Scientist: A tyrosine stands out from a helix of our target, a transcriptional repressor from the Terrabacteria group. How does the 72-residue minibinder meet it?

Target sequence: MRNSIQRNLVYDIIQVSCDHPTADMVYLRAKQTMPKISLGTVYRNLNELVELGKILRINVPGDSDRFDKMLVKHSHFFCEKCKSILDINEINLNDVVNEIEINNNIKILSNQISLYGICSKCQEKK

Starting binder: GIYAYPFRRGNGAVVFIDIETEDGEKEAFFFVLDPNLNVKPESDDYDDFPSPEDNEEARELAREIAKKYLSQ

Backbone model:
Amino acid sequence: MRNSIQRNLVYDIIQVSCDHPTADMVYLRAKQTMPKISLGTVYRNLNELVELGKILRINVPGDSDRFDKMLVKHSHFFCEKCKSILDINEINLNDVVNEIEINNNIKILSNQISLYGICSKCQEKK
Amino acid sequence: GIYAYPFRRGNGAVVFIDIETEDGEKEAFFFVLDPNLNVKPESDDYDDFPSPEDNEEARELAREIAKKYLSQ
């Protein structure tokens, strides 16, 4: 059997997660169902799901990559002080995307926005 | 061809090296690297992959990829 069962498990873990898990968190959760799954297999399946467009990879400067569902377009805000990730409501980019497509004679199929800064809690601290 | 896929893991990285030979044979390597670019030795993290010690060229490429990636 190909490892499609392992990929489905990794996919399902992402789909039910609300905390933007790292690969290590996915691995620990996957071991609850498949105790012999390896770290390498978890990373391989995460990478395949990202390449297939079924999940998002979130680059976190200076920390572990995180992964998220593809179900709803949204932006991710990264607090550089406390390292929290916040989901920002869907940003309407239709006009910007259309302008880029027209000005460059291209067709944009997907996009992702990452925002970096200081969250409200960290701004309240001195 | 040769394709490299790095991921951040804490202050270190993991790197996949995918190699397709001229006769169509495909091989994938997986490496776990700490922040000092030391490759984690053989362990069950590498189950289903060649040992990190089996291909010196792939291991050194993974170190170079991780070095560049972590400096960004």
């Amino acid at each position: 059997m190909r490892n499609s069962i392992q990929r489905n498990l990794v996919y399902d873990i992402i789909q039910v997660s609300c905390d933007h898990p790292t690969a290590d968190m996915v691995y620990l959760r996957a071991k609850q169902t498949m105790p012999k799954i390896s770290l390498g297999t978890v990373y391989r399946n995460l990478n395949e799901l990202v390449e297939l467009g079924k999940i998002l990879r979130i680059n976190v400067p200076g920390d572990s990559d995180r992964f998220d569902k593809m179900l709803v377009k949204h932006s991710h805000f990264f607090c550089e002080k406390c390292k929290s990730i916040l989901d920002i409501n869907e940003i309407n980019l239709n006009d910007v995307v259309n302008e880029i497509e027209i000005n460059n004679n291209i067709k944009i199929l997907s996009n992702q926005i990452s925002l970096y800064g200081i969250c409200s809690k960290c701004q309240e601290k001195k | 061809g040769i394709y490299a896929y790095p991921f951040r893991r804490g202050n270190g990285a993991v790197v996949f090296i995918d190699i397709e030979t001229e006769d169509g044979e495909k091989e994938a390597f997986f490496f776990v690297l700490d922040p000092n670019l030391n490759v984690k030795p053989e362990s069950d993290d590498y189950d289903d992959f060649p040992s990190p010690e089996d291909n010196e060229e792939a291991r050194e490429l993974a170190r170079e990829i991780a070095k560049k990636y972590l400096s960004q």

Colleague: The structures and binding effects here may be plausible, but all are computed, not measured. That tyrosine is target Y43, and binder F7, V14, F16 and F30 gather around it from three strands. The binder's first strand also forms backbone hydrogen bonds with the target, while a loop carrying D45, D47, D48 and F49 lies along target S38 to R44.

Scientist: Call the best design so far the template. Is a candidate with binder mutations V to Y at position 14 and A to Y at position 28 predicted to bind more strongly?

Colleague: No, it appears to bind far more weakly. V14 rests against target Y43, and A28 grazes target R44. The candidate cannot be placed reliably, so crowding by the larger rings is only an inference.

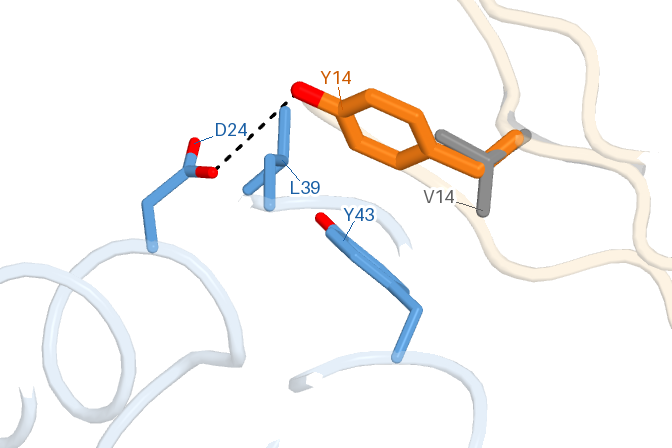
V to Y at position 14 near target D24, L39 and Y43, with the old side chain gray, the new one orange and target residues blue. In every panel, a dashed line is a polar contact in that particular model; the discussion ignores those that don't recur across predictions.

Scientist: Do R to E at position 9, F to Y at position 30 and D to R at position 45 impair binding?

Colleague: Yes, predicted binding is impaired. Position 9 trades its salt bridge with target D24 for a hydrogen bond to target Y43, and position 30 stops packing against target L39, G40 and Y43. R45 now pairs with target D24, but this and other new contacts apparently cannot compensate.

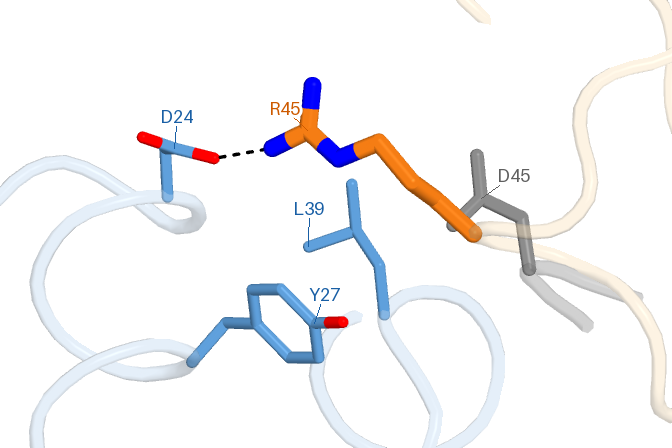
D to R at position 45, with target D24, Y27 and L39.

Scientist: Would you expect R to W at position 9 and F to Y at position 16 to loosen the hold?

Colleague: Yes, the modelled hold loosens greatly, leaving no dependable arrangement. Tryptophan cannot replace R9's charge pairing with target D24, and tyrosine adds a hydroxyl where F16 meets target Y43 and R44. Either could be costly.

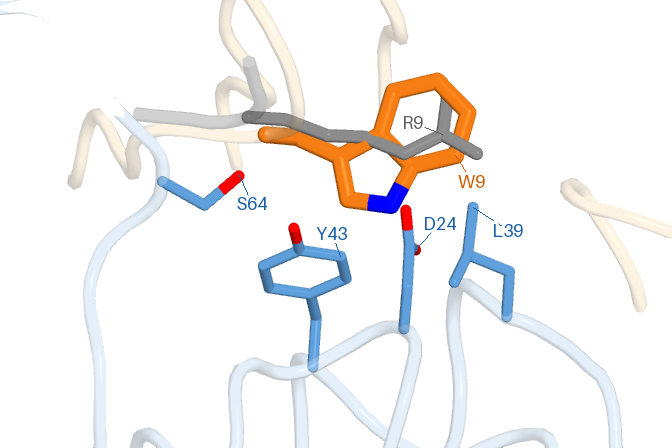
R to W at position 9, overlaid on the earlier pose, with target D24, L39, Y43 and S64.

Scientist: Is the candidate with F to W at position 16 and D to N at position 45 predicted to bind more strongly?

Colleague: No, it appears weaker, and its placement is uncertain. Tryptophan may be too bulky beside target Y43 and R44, while asparagine removes a charge from the loop where it meets target L39 and G40.

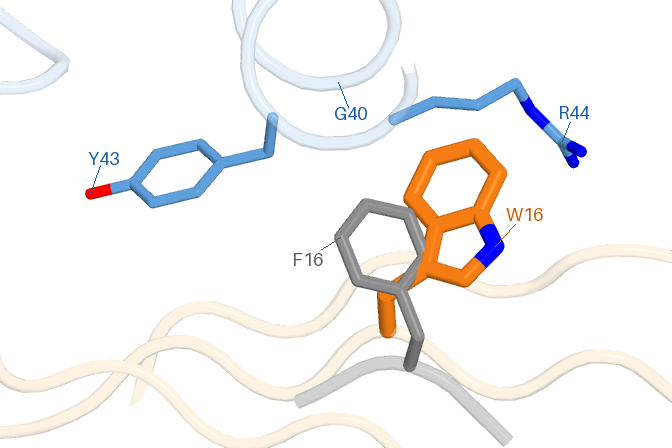
F to W at position 16, with target G40, Y43 and R44.

Scientist: Do R to M at position 8, R to P at position 9 and D to E at position 48 impair binding?

Colleague: Yes, severely in the prediction, with no trustworthy complex. In the template, R8 pairs backbones with target D65, and D48 hydrogen-bonds to target T41. Proline may distort the first strand, besides removing the salt bridge to target D24.

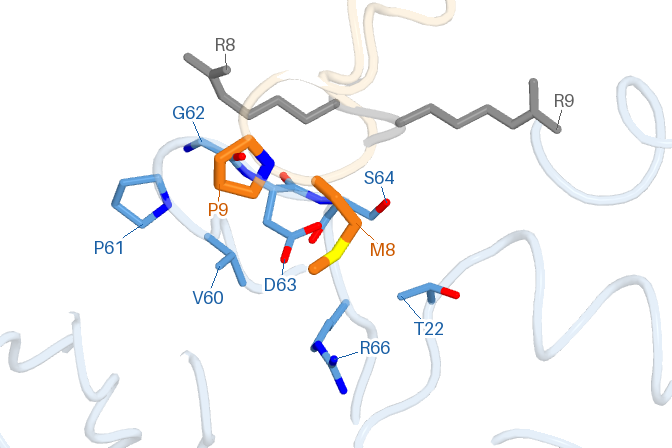
R to M at position 8 and R to P at position 9, overlaid on the earlier pose, with target G62, D63 and S64.

Scientist: Would V to Y at position 14, F to H at position 30 and F to Y at position 49 loosen the hold?

Colleague: Yes, it is expected to loosen greatly. The original residues cover target L39, G40, Y43 and R44 with nonpolar surface. More polar replacements may suit that patch poorly, though no reliable structure shows how.

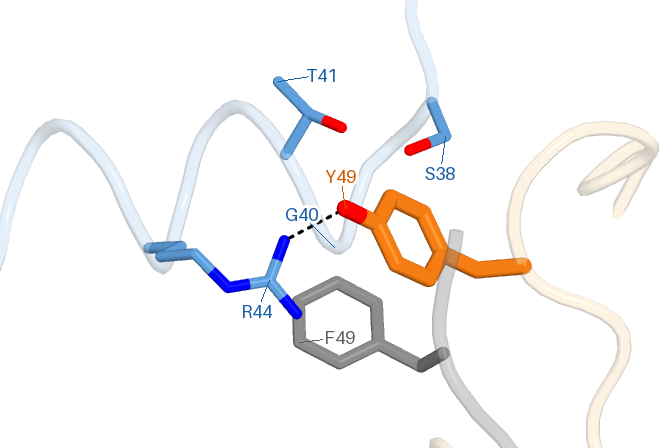
F to Y at position 49, with target S38, G40, T41 and R44.

Scientist: Is stronger binding predicted for R to N at position 9, V to L at position 32 and F to L at position 49?

Colleague: No, it appears much weaker, and the new contacts are unclear. V32 only brushes target L39. Likelier costs are losing R9's charge beside target D24 and F49's ring against target G40 and R44.

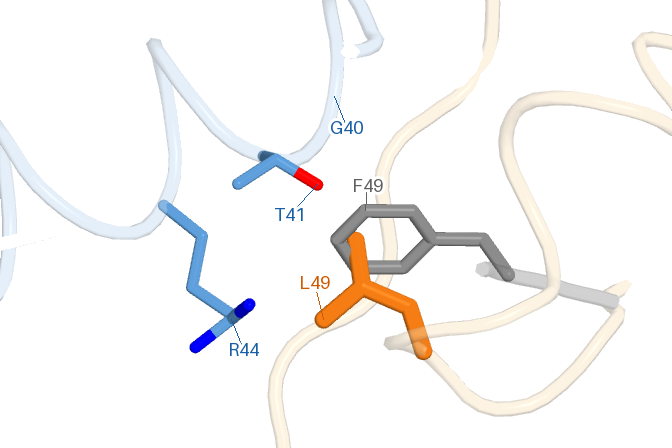
F to L at position 49, with target G40, T41 and R44.

Scientist: Do F to I at position 7 and V to T at position 32 impair binding?

Colleague: Yes, computed binding falls sharply, without a settled pose. F7 nestles among target Y43, N47, R57 and F67. Isoleucine probably fills that space less well, though threonine's share is unknown.

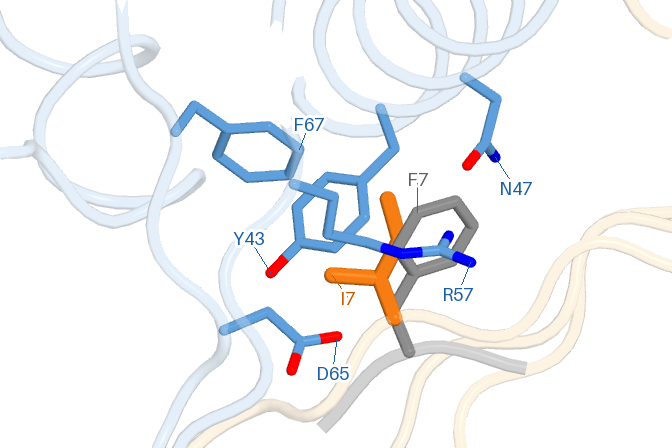
F to I at position 7, with target Y43, N47, R57 and F67.

Scientist: Would you expect V to L at position 14, A to Q at position 28 and D to Q at position 45 to loosen the hold?

Colleague: Yes, the predicted hold loosens. The mutations lengthen side chains beside target Y43, R44 and L39, respectively. Space may be limited, but the candidate's placement is too doubtful to tell.

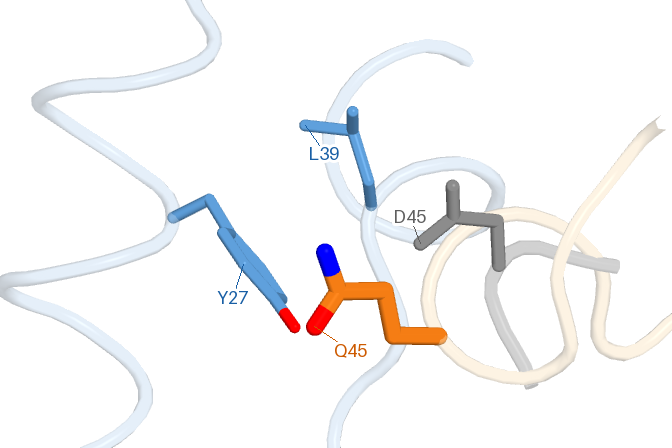
D to Q at position 45, with target Y27 and L39.

Scientist: Are F to L at position 7 and G to R at position 10 predicted to strengthen binding?

Colleague: No, binding appears far weaker, with no convincing arrangement. The ring at position 7 is gone again. G10, whose backbone hydrogen-bonds to target S64, also sits in a loop that may need glycine's flexibility.

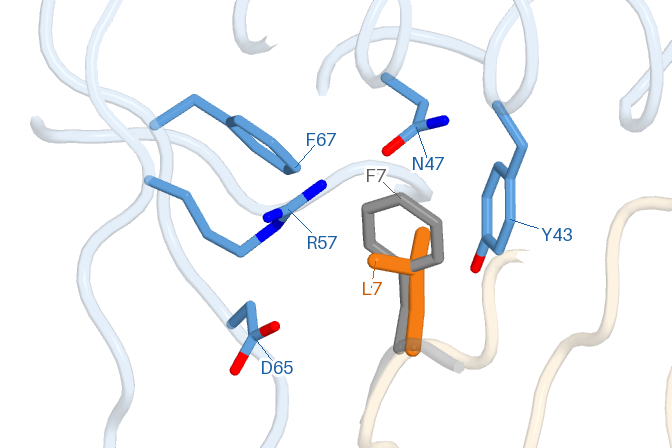
F to L at position 7, with target Y43, N47, R57 and F67.

Scientist: Do F to I at position 30 and D to T at position 47 impair binding?

Colleague: No, predicted binding is left about intact, and the template stays. I30 gives up packing against target L39, G40 and Y43, and T47 loses the backbone hydrogen bond to target S38. New contacts from binder Y3 and Y5 around target N47 and R44 may offset that.

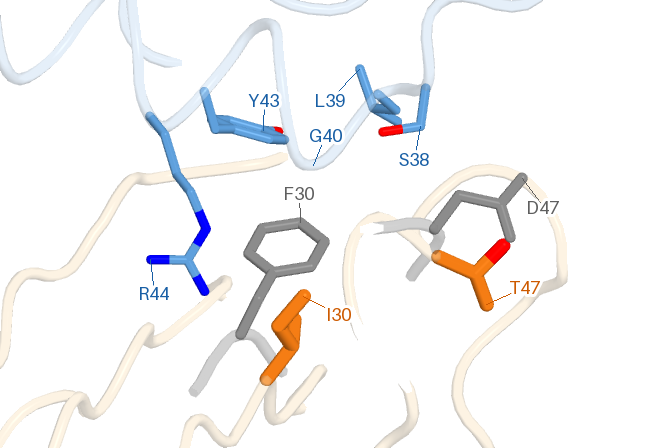
F to I at position 30 and D to T at position 47, with target S38, L39, G40, Y43 and R44.

Scientist: Would P to V at position 6 and F to L at position 16 loosen the hold?

Colleague: No, the modelled hold tightens greatly, and this becomes the template. V6 keeps the backbone hydrogen bond to target R57. L16 still meets target Y43 and R44 and adds target N47, while binder Y5 settles against target N47 and E51. Valine generally suits a strand better than proline, and leucine may fit the target helix better, but neither mutation is tested alone.

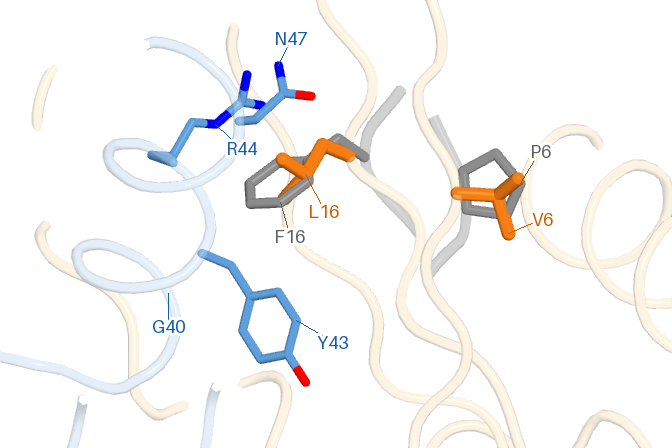
F to L at position 16 and P to V at position 6, with target G40, Y43, R44 and N47.

Scientist: Is the candidate with G to I at position 10 and I to M at position 17 predicted to bind more strongly?

Colleague: No, it appears far weaker. I10 keeps the backbone hydrogen bond to target S64, while M17 loses I17's to target R44. A branched residue may also strain the loop at position 10, which the contacts would not reveal.

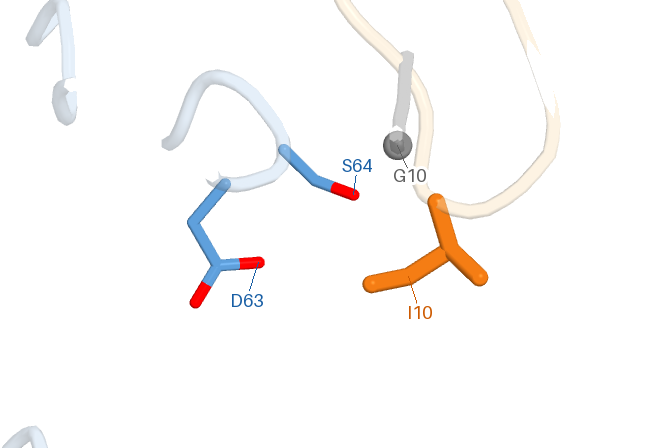
G to I at position 10, with target D63 and S64.

Scientist: Do Y to E at position 3, I to V at position 17 and A to G at position 28 impair binding?

Colleague: No, they improve predicted binding, and all three enter the template. The contacts don't explain why. Position 3 still has no lasting contact, position 28 still grazes target R44, and L16 slips off target Y43. V17 also loses the bond to target R44, suggesting that bond is dispensable.

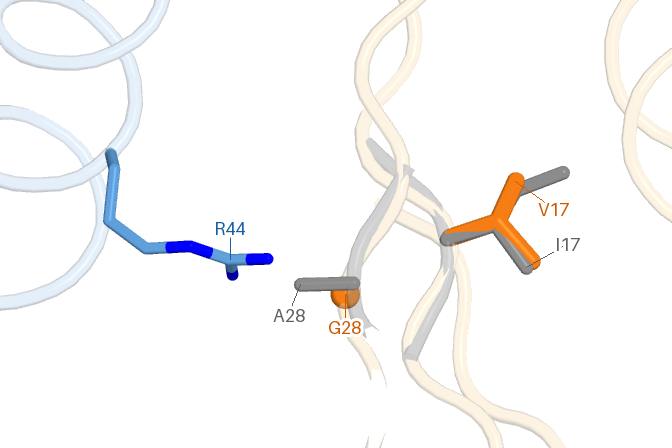
A to G at position 28 and I to V at position 17, with target R44.

Scientist: Would you expect V to A at position 14 and D to Y at position 44 to loosen the hold?

Colleague: Yes, the computed hold loosens. A14 still touches target Y43, which loses binder R9 and regains L16. Binder position 44 loses its faint contact with target S38. Alanine may cover the target's tyrosine less fully, but either mutation could be responsible.

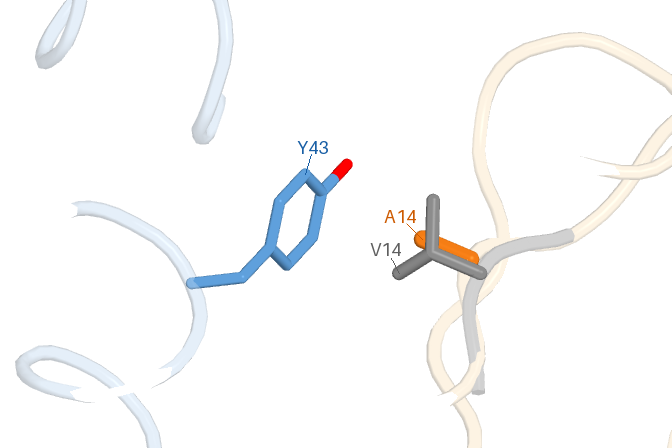
V to A at position 14, with target Y43.

Scientist: Is stronger binding predicted for V to A at position 14, S to E at position 43 and D to E at position 45?

Colleague: No, it appears much weaker. A14 stays against target Y43, but E45 loses the packing with target L39 and the backbone bond to target G40, merely brushing target K31. Binder position 43, previously free, skims target L39, and binder D47 releases target S38. The loop seems to shift.

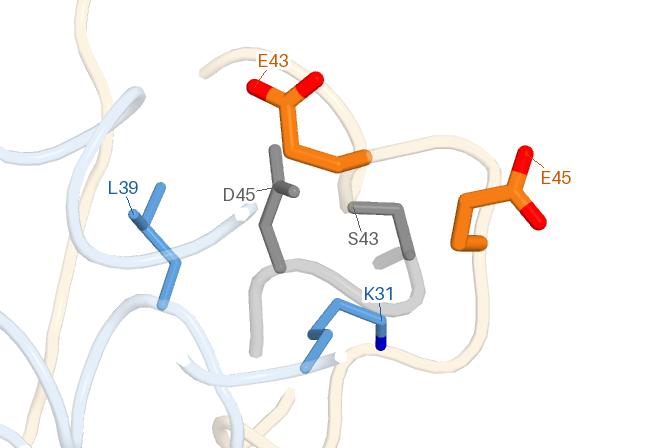
D to E at position 45 and S to E at position 43, with the old binder overlaid on the new pose, near target K31 and L39.

Scientist: Do just S to E at position 43 and D to E at position 45 impair binding?

Colleague: Yes, predicted binding is badly impaired even with V14 retained. Neither glutamate keeps a stable contact, so D45's grip on target L39 and G40 is again lost. Keeping the charge at position 45 apparently isn't enough.

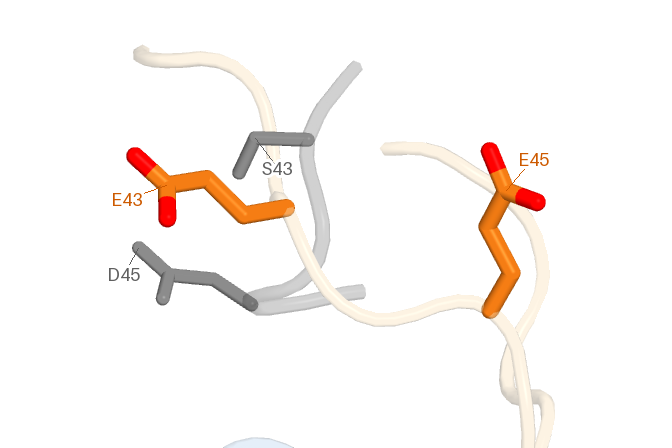
D to E at position 45 and S to E at position 43, with the old binder overlaid on the new pose.

Scientist: Would S to E at position 43 and D to Y at position 54 loosen the hold?

Colleague: Yes, it is predicted to loosen greatly. Neither position engages the target before or after, yet binder D45 and D47 lose their contacts with target L39, G40 and S38. Every candidate carrying E43 fares much worse, so extra negative charge may unsettle this acidic loop, though that mutation never appears alone.

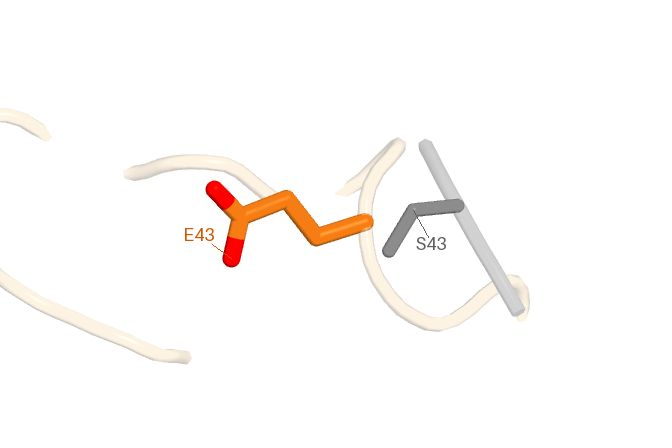
S to E at position 43 of the binder.

Scientist: Which design comes out best overall?

Colleague: The template carrying P to V at position 6, F to L at position 16, Y to E at position 3, I to V at position 17 and A to G at position 28. It is predicted to bind far better than the start, with a confidently modelled interface.

Final binder: GIEAYVFRRGNGAVVLVDIETEDGEKEGFFFVLDPNLNVKPESDDYDDFPSPEDNEEARELAREIAKKYLSQ

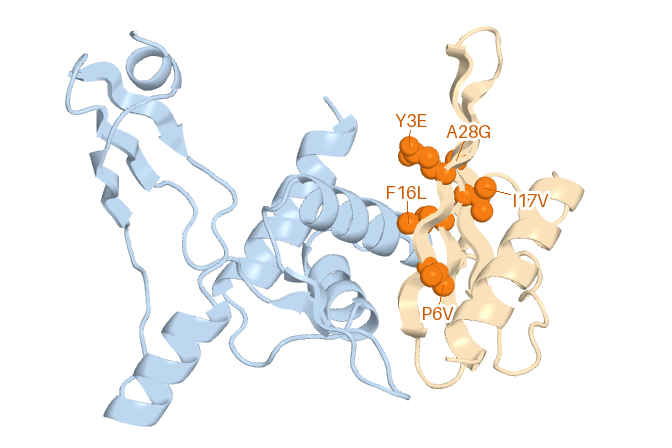
The final complex, with the target pale blue, the binder pale orange and side chains that differ from the start as orange spheres.

Scientist: So what does this target want from a binder?

Colleague: The predictions favor nonpolar cover around target Y43, framed by polar contacts, although grouped mutations make each preference an inference. That means an aromatic F7 among target Y43, N47, R57 and F67, a compact V14 against target Y43, and leucine at position 16 against target R44 and N47, paired with a strand-friendly V6. F30 and F49 cover target G40, though isoleucine at position 30 is tolerated alongside T47.

Around that core, they favor a positive R9 opposite target D24 and backbone hydrogen bonds from V6, R8 and G10 to target R57, D65 and S64. The salt bridge from binder D18 to target R44 is retained but untested. In the binder's loop, they favor keeping S43, with D45, D47 and D48 seated along target S38 to T41.

They disfavor larger rings at binder positions 14 and 16, an aliphatic residue at 7, losing the charge at 9, bulk at 10, and glutamates at 43 and 45 that may pull the loop off the target.